# Design review of a nanobody against a proteinase inhibitor

Target proteinase inhibitor: MSDCRGKNSWPELKGTEGDAAVRIIERENRFVDAQIVLEGTIVTQDFRCDRVRVWVDTNGIVTRVPQIG

Starting nanobody, numbered sequentially along the chain: EVQLVESGGGLVQPGGSLTLSCAASGFTIGIDFMAWYRQAPGKKRELVAGILDNGGTNYMDSVKGRFTISRDNAKNSVYLQMNSLRAEDTAVYYCAAATMTRKRFRRYWGQGTLVTVSS

A model of the two together, with the target as the first chain:
Amino acid sequence: MSDCRGKNSWPELKGTEGDAAVRIIERENRFVDAQIVLEGTIVTQDFRCDRVRVWVDTNGIVTRVPQIG
Amino acid sequence: EVQLVESGGGLVQPGGSLTLSCAASGFTIGIDFMAWYRQAPGKKRELVAGILDNGGTNYMDSVKGRFTISRDNAKNSVYLQMNSLRAEDTAVYYCAAATMTRKRFRRYWGQGTLVTVSS
């Protein structure tokens, strides 16, 4: 596996608001771009060290542990 | 001004039908998700049915087969066809719309329309 730089997973953000999660992720790892994604959206299946998808439900609440990928 | 305006509520007998409509205005970006929620006295507001901009739908279990959500993306409108209505469907029904960018999620609510199912 490629080594990505910095913190790579945010289990503590599951269940938090997506907007806040994005801000926290980008503050804690300045090498990643955090992106809100609504559950049910079709996304690419590639891997990127500079991306964290923040999956949210229809209430905007984080549904998955955000992680680099 | 973002606005969501519901219509179509009223008094109906058990087994009857109603169509709820909601028109959205004032949005400057696309609406990613539209939905109907309901709130009965003394209960939490709950999702009844939702529809994504790609047409994907979901329903609460108790309304499956009786209610149908649809949307007209050109009009920014969402509809709820309610058939075989029951007393437990009595509630204020709220239209909701959600928009998101890569960095922000926003949800908006209508004022609500009352549906009463009573003999």

All structures and changes in binding described here are computed, and none has been confirmed by measurement.

## CDR1 and CDR3 across the target's strand and loop

The thing to know about Phe33Leu with Arg107Gln is that the pair weakens the predicted interaction. In the starting design, which is the reference, binder Phe33 in CDR1 rests against target Thr58, while Arg107 in CDR3 lies against target Asn59 and hydrogen-bonds to it. The variant cannot be placed reliably on the target, so neither replacement can be singled out.

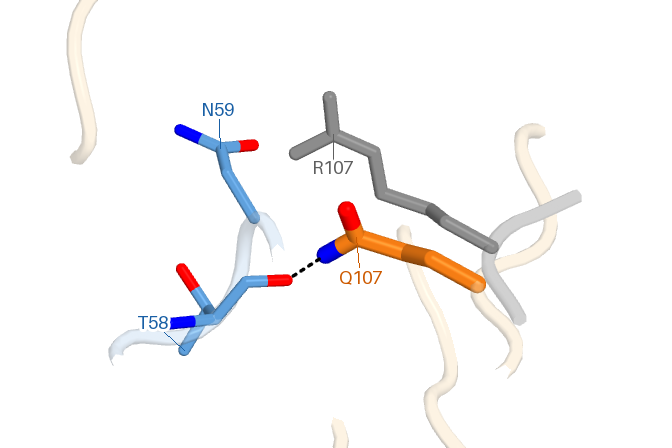
Arg107Gln beside target Thr58 and Asn59, with the old side chain gray, the new one orange and target residues blue. In every panel, a dashed line is a polar contact in that particular model; the text counts only contacts that most of the models share.

The variant with Asp32Asn, Gly56Tyr and Arg102Pro is expected to keep roughly the affinity of the reference. Binder Pro102 gives up the salt bridge to target Asp33, but retains the packing against Gln35 and the backbone hydrogen bond with Ile36 on the same strand. Binder Arg104 loses its salt bridge to target Asp19, and the new tyrosine only grazes target Gly40. The reference stays.

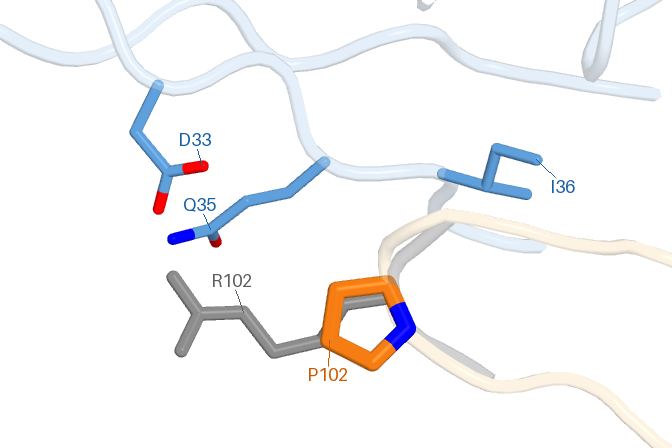
Arg102Pro beside target Asp33, Gln35 and Ile36.

The variant with Phe33Ser, Arg104Tyr and Phe105Leu binds far worse, by prediction. In the reference, binder Phe105 lies against target Thr58, Asn59 and Gly60, with its backbone hydrogen-bonded to target Asp19. Removing both phenylalanines from this loop, along with the charge of Arg104, may strip away too much, although there is no dependable structure to show it.

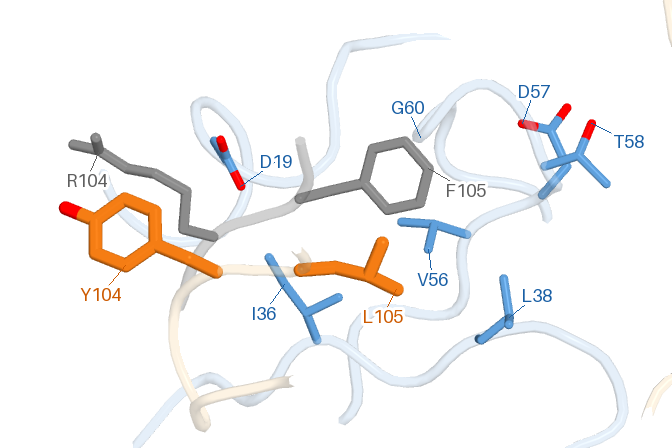
Phe105Leu and Arg104Tyr among target residues including Asp19, Thr58 and Gly60.

The point about Asp32Asn with Arg102Ser is that predicted binding stays about level. Like proline, binder Ser102 keeps the contacts with target Gln35 and Ile36 without the salt bridge. Binder Tyr37 and Arg104 lose their bonds to target Asn59 and Asp19 respectively, perhaps offset by new packing of binder Phe33 against target Leu38. The pair is not adopted.

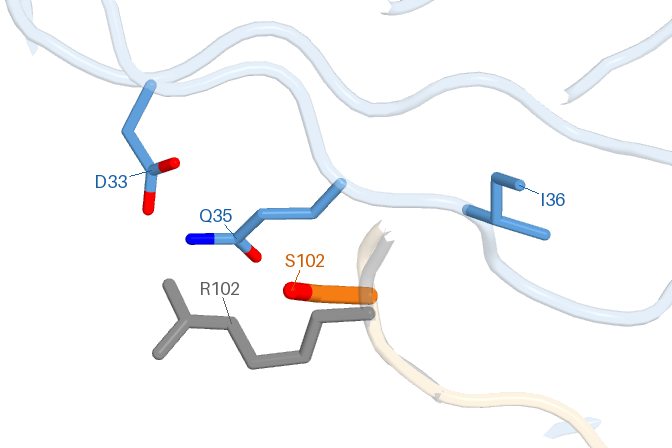
Arg102Ser beside target Asp33, Gln35 and Ile36.

Asp32Asn alone is predicted to keep about the same affinity. Binder Asp32 only brushes target Leu38, and asparagine has no lasting contact. The salbridge-forming Arg104 of the binder again releases target Asp19, which suggests that this pairing contributes little. The reference is unchanged.

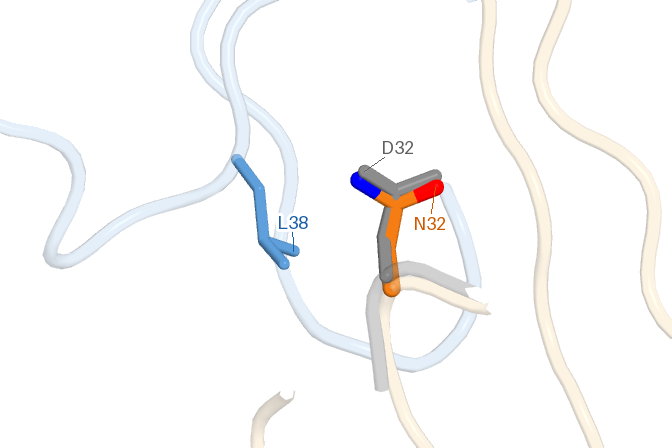
Asp32Asn near target Leu38.

The variant with only Arg102Pro binds about equally in the model. The salt bridges to target Asp33 and Asp19 both disappear, while the contacts with target Gln35 and Ile36 persist. Proline has no amide hydrogen, so its carbonyl presumably supplies the backbone bond. The starting design remains the reference.

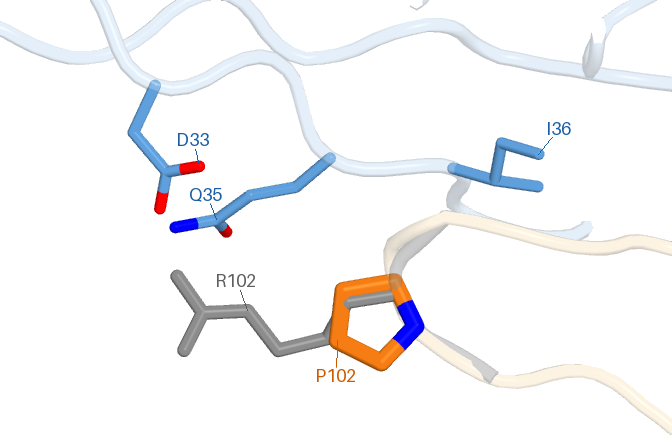
Arg102Pro alone, with target Asp33, Gln35 and Ile36.

What matters about Met100Phe, Arg102Met and Phe105Leu together is that they weaken the computed interaction. In the reference, flexible binder Met100 lies across target Ile36, Val37 and Leu38. A rigid ring may fit poorly there, or the loss of Phe105 may be responsible, but the variant's placement is too uncertain to tell.

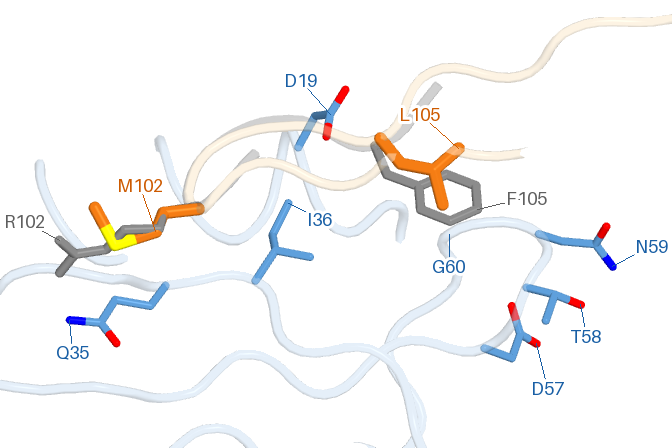
Phe105Leu and Arg102Met among target residues including Gln35, Ile36 and Asn59.

The variant with Phe33Leu and Met100Val is predicted to gain a great deal of affinity, and it becomes the reference. Binder Leu33 still meets target Thr58, while Val100 covers target Ile36 and Leu38 without reaching Val37. Binder Leu47 now packs against target Thr58, and binder Asn54 hydrogen-bonds to the backbone of target Gly40. Smaller hydrophobic side chains may let the surfaces settle closer, though the gain cannot be assigned to either replacement alone.

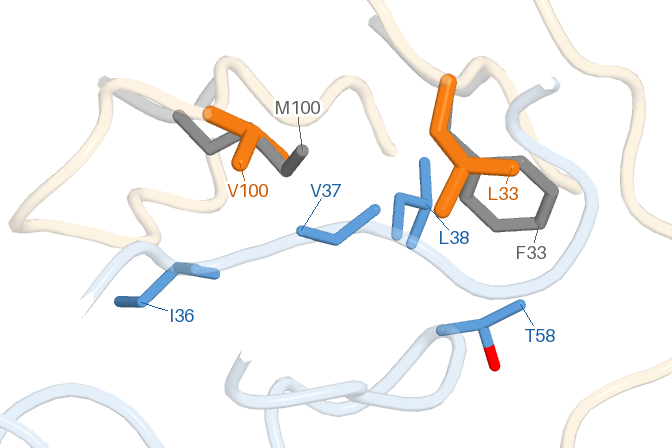
Met100Val and Phe33Leu with target Ile36, Val37, Leu38 and Thr58.

## The edge of CDR2

The Asn58Ile variant binds better, by prediction, and is carried forward as the reference. Binder Asn58 only skims target Thr58, isoleucine makes no consistent contact, and binder Leu47 loses its packing against that threonine. The contacts do not explain the gain.

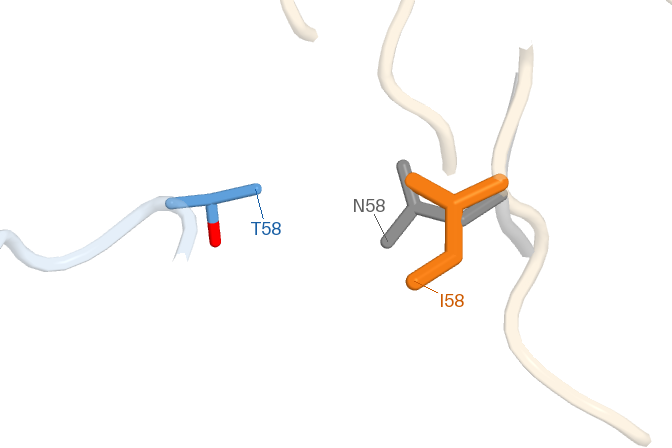
Binder Asn58Ile near target Thr58.

## CDR3 and its neighbouring loops

The thing to know about Phe105Trp with Arg107Tyr is that the pair greatly weakens the modelled interaction. In the reference, both binder positions engage the target's Thr58 to Gly60 loop, and Arg107 by now also hydrogen-bonds to the Thr58 backbone. Bulkier rings may crowd this loop, but no reliable arrangement emerges to check that.

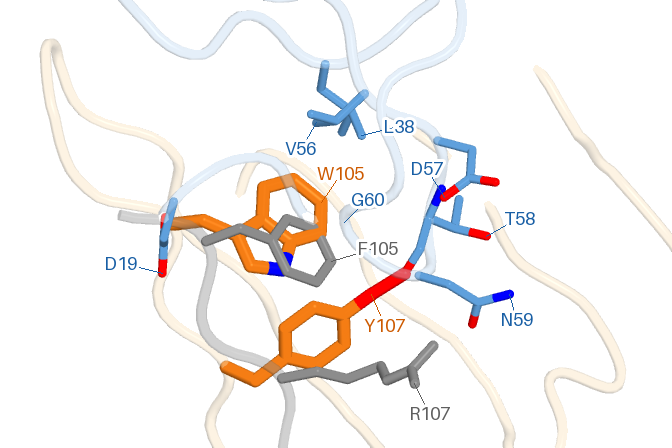
Phe105Trp and Arg107Tyr with target residues including Thr58, Asn59 and Gly60.

The variant with Asn54Asp, Thr101Val and Arg107Glu is expected to lose much of its affinity. It alters the binder side chains that hydrogen-bond to target Gly40, Thr58 and Asn59, and one that grazes target Ile36. Carboxylates cannot donate hydrogen bonds and may be repelled by this acid-rich site. That remains an inference, since the variant has no trustworthy placement.

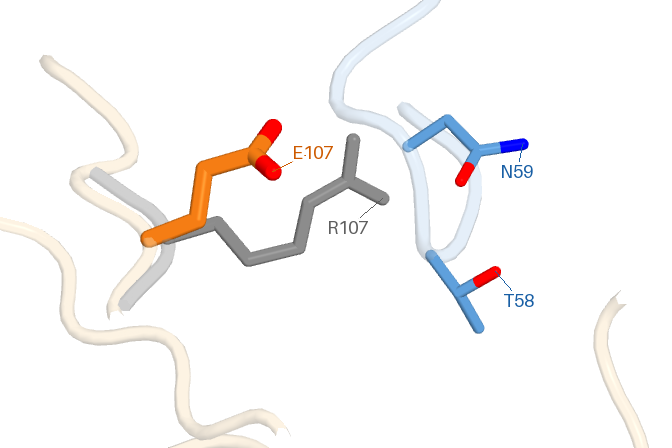
Arg107Glu near target Thr58 and Asn59, with the variant laid onto the earlier design's pose.

The variant with Arg102Leu and Phe105Thr binds far worse in the model. Binder Thr105 adds a hydrogen bond to target Asp19 and touches target Ile36, but no longer covers the Thr58 to Gly60 loop, where binder Arg107 also loses its bond to the backbone. Leu102 drops the salt bridge to target Asp33. The new polar contact seems a poor exchange for aromatic packing, though both replacements may contribute.

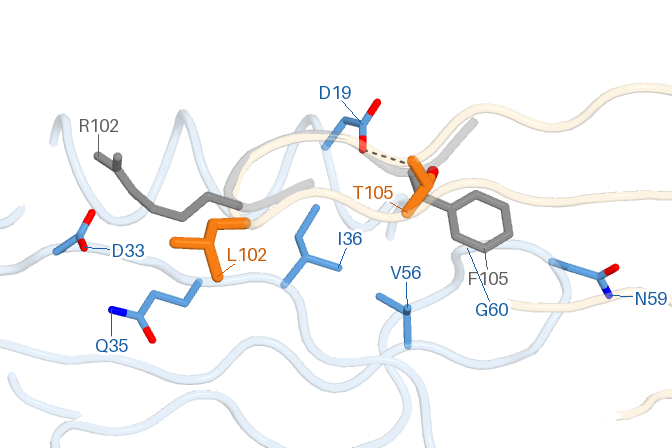
Phe105Thr and Arg102Leu with target residues including Asp19, Asp33, Ile36 and Asn59.

The point about Arg102Ile is that it weakens the predicted interaction. Isoleucine keeps the contacts with target Gln35 and Ile36 and loses the salt bridge to Asp33. Proline and serine do the same without evident cost on the starting design, so the contacts alone do not explain this. Isoleucine's branched shape or the changed reference may matter.

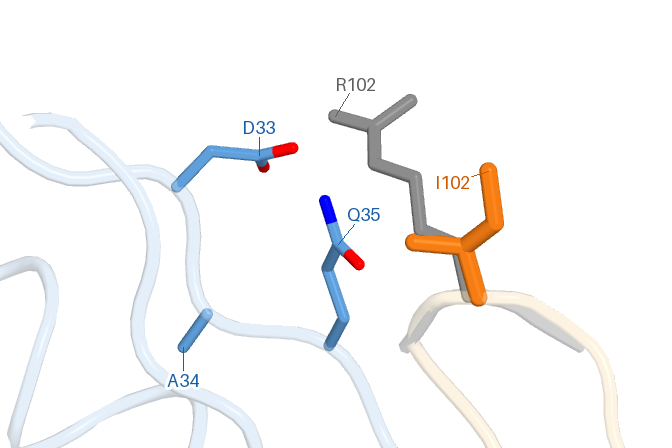
Arg102Ile beside target Asp33, Ala34 and Gln35.

Made on the current reference, the variant with Asp32Asn, Gly56Tyr and Arg102Pro is predicted to gain affinity, and all three replacements enter the reference. Binder Tyr56 now lies against target Gly40, whose lack of a side chain lets a ring approach the backbone, and binder Leu47 regains target Thr58. Pro102 keeps the contacts with target Gln35 and Ile36, while Asn32 stays marginal. The same trio is neutral on the starting design, so the intervening replacements may position the tyrosine better, although no variant isolates it.

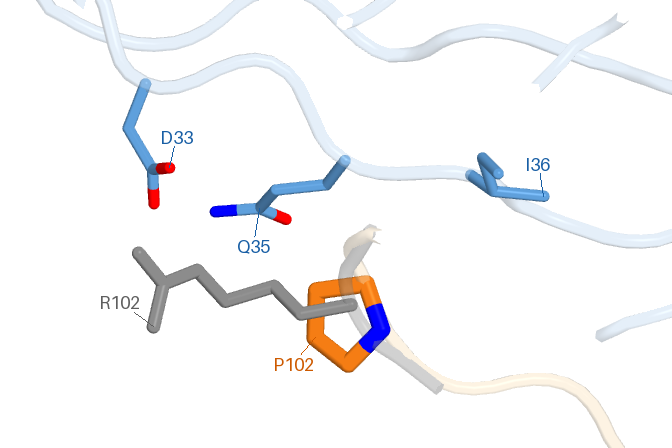
Arg102Pro alongside target Asp33, Gln35 and Ile36.

The variant with Leu33Tyr, Lys103His and Arg107Tyr binds far worse, by prediction. Binder Lys103 forms salt bridges with target Glu26 and Asp33, which histidine exchanges for hydrogen bonds and packing against target Val22. Tyr33 keeps target Thr58, but Tyr107 loses target Asn59, the nanobody shifts, and its framework Tyr37 loses its hydrogen bonds to both. Lost charge pairing and crowding at the loop are both plausible causes.

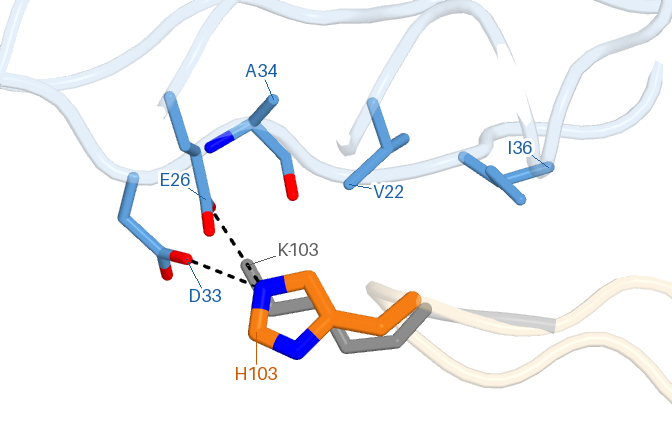
Lys103His with target Val22, Glu26, Asp33, Ala34 and Ile36.

What matters about Arg104Tyr with Phe105Asn is that the pair sharply weakens the computed interaction. Binder Arg104 only brushes target Asp19 and Ile36 in this reference, whereas Phe105 covers the target loop. Losing that ring is the likelier cause, but the replacements come together and the variant's structure is uncertain.

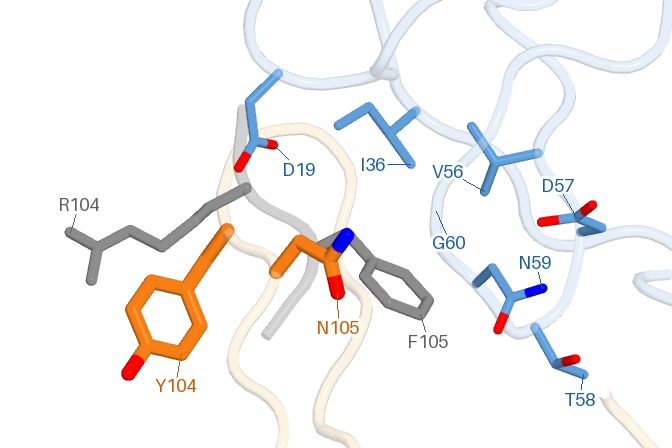
Phe105Asn and Arg104Tyr with target Asp19, Ile36 and Val56 through Gly60.

## The periphery and the contact with target Asn59

The variant with Gly30Ala and Arg106Thr is expected to keep roughly the reference's affinity. Neither binder position holds a contact with the target before or after, which fits the outcome. Neither replacement is retained.

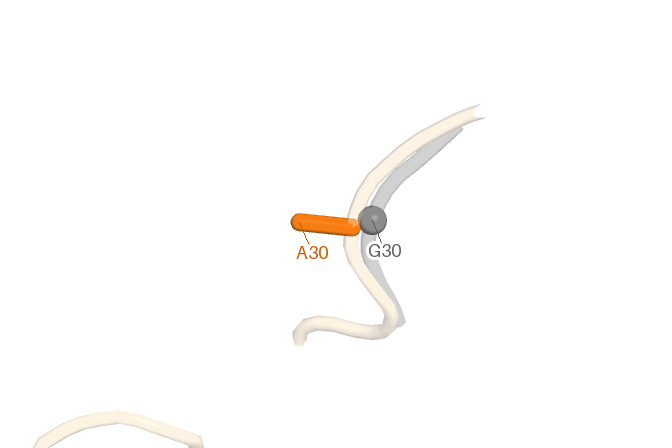
Gly30Ala, with no target residue close enough to be drawn.

The Arg107Leu variant binds about equally in the model. Leucine gives up the hydrogen bonds to target Thr58 and Asn59 and scarcely reaches either. New packing of binder Tyr37 against target Asn59, and of binder Phe105 against target Val56, may compensate. The reference keeps arginine.

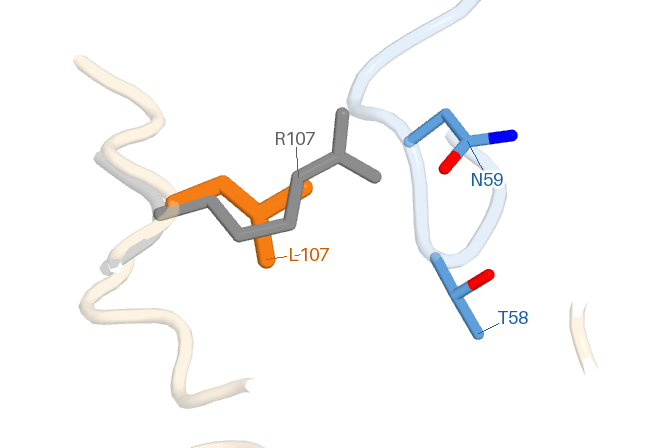
Arg107Leu beside target Thr58 and Asn59.

The thing to know about Arg107Lys is that it leaves predicted binding about where it is. Lysine, also a long, positive hydrogen-bond donor, preserves the bonds to target Thr58 and Asn59, though not the packing against Asn59. It is not carried forward.

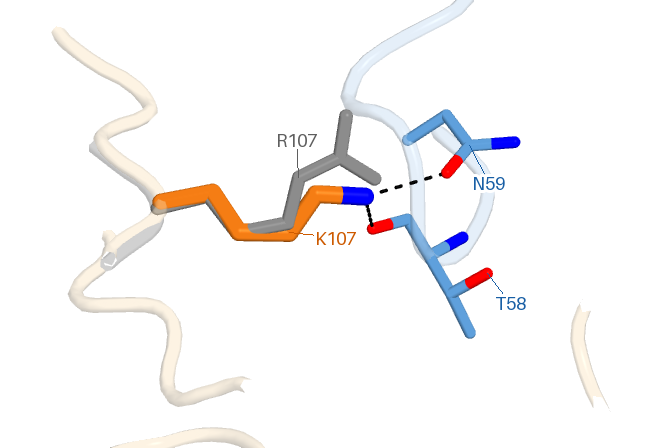
Arg107Lys beside target Thr58 and Asn59.

## The interface as a whole

The best design carries Asp32Asn, Phe33Leu, Gly56Tyr, Asn58Ile, Met100Val and Arg102Pro. Its interface is modelled with confidence, and it is predicted to bind far better than the starting nanobody.

Final sequence: EVQLVESGGGLVQPGGSLTLSCAASGFTIGINLMAWYRQAPGKKRELVAGILDNGYTIYMDSVKGRFTISRDNAKNSVYLQMNSLRAEDTAVYYCAAATVTPKRFRRYWGQGTLVTVSS

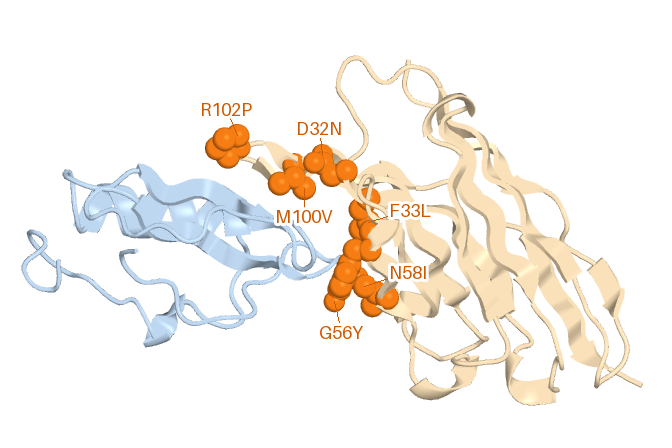
The final complex, with the target pale blue, the binder pale orange and side chains that differ from the start as orange spheres.

The predictions favor compact hydrophobic side chains paired at binder positions 33 and 100, against target Thr58, Ile36 and Leu38. Around target Gly40, the favored design offers packing from Leu52 and Tyr56 and a hydrogen bond from Asn54. Binder Ile58 helps for reasons that remain unclear.

They also favor keeping binder Phe105 on the target's Thr58 to Gly60 loop, with Tyr37 hydrogen-bonding alongside, and a positive Lys103 between target Glu26 and Asp33. Every variant that replaces Phe105 or Lys103 fares worse, though always with other replacements present. Position 102 pairs with target Ile36 through its backbone and accepts proline, while position 107 accepts arginine, lysine or leucine.

The predictions argue against isoleucine at 102, and against the combinations that put tyrosine at 104 or 107 or acidic residues at 54 and 107. Replacements that look neutral on one reference can still help on another.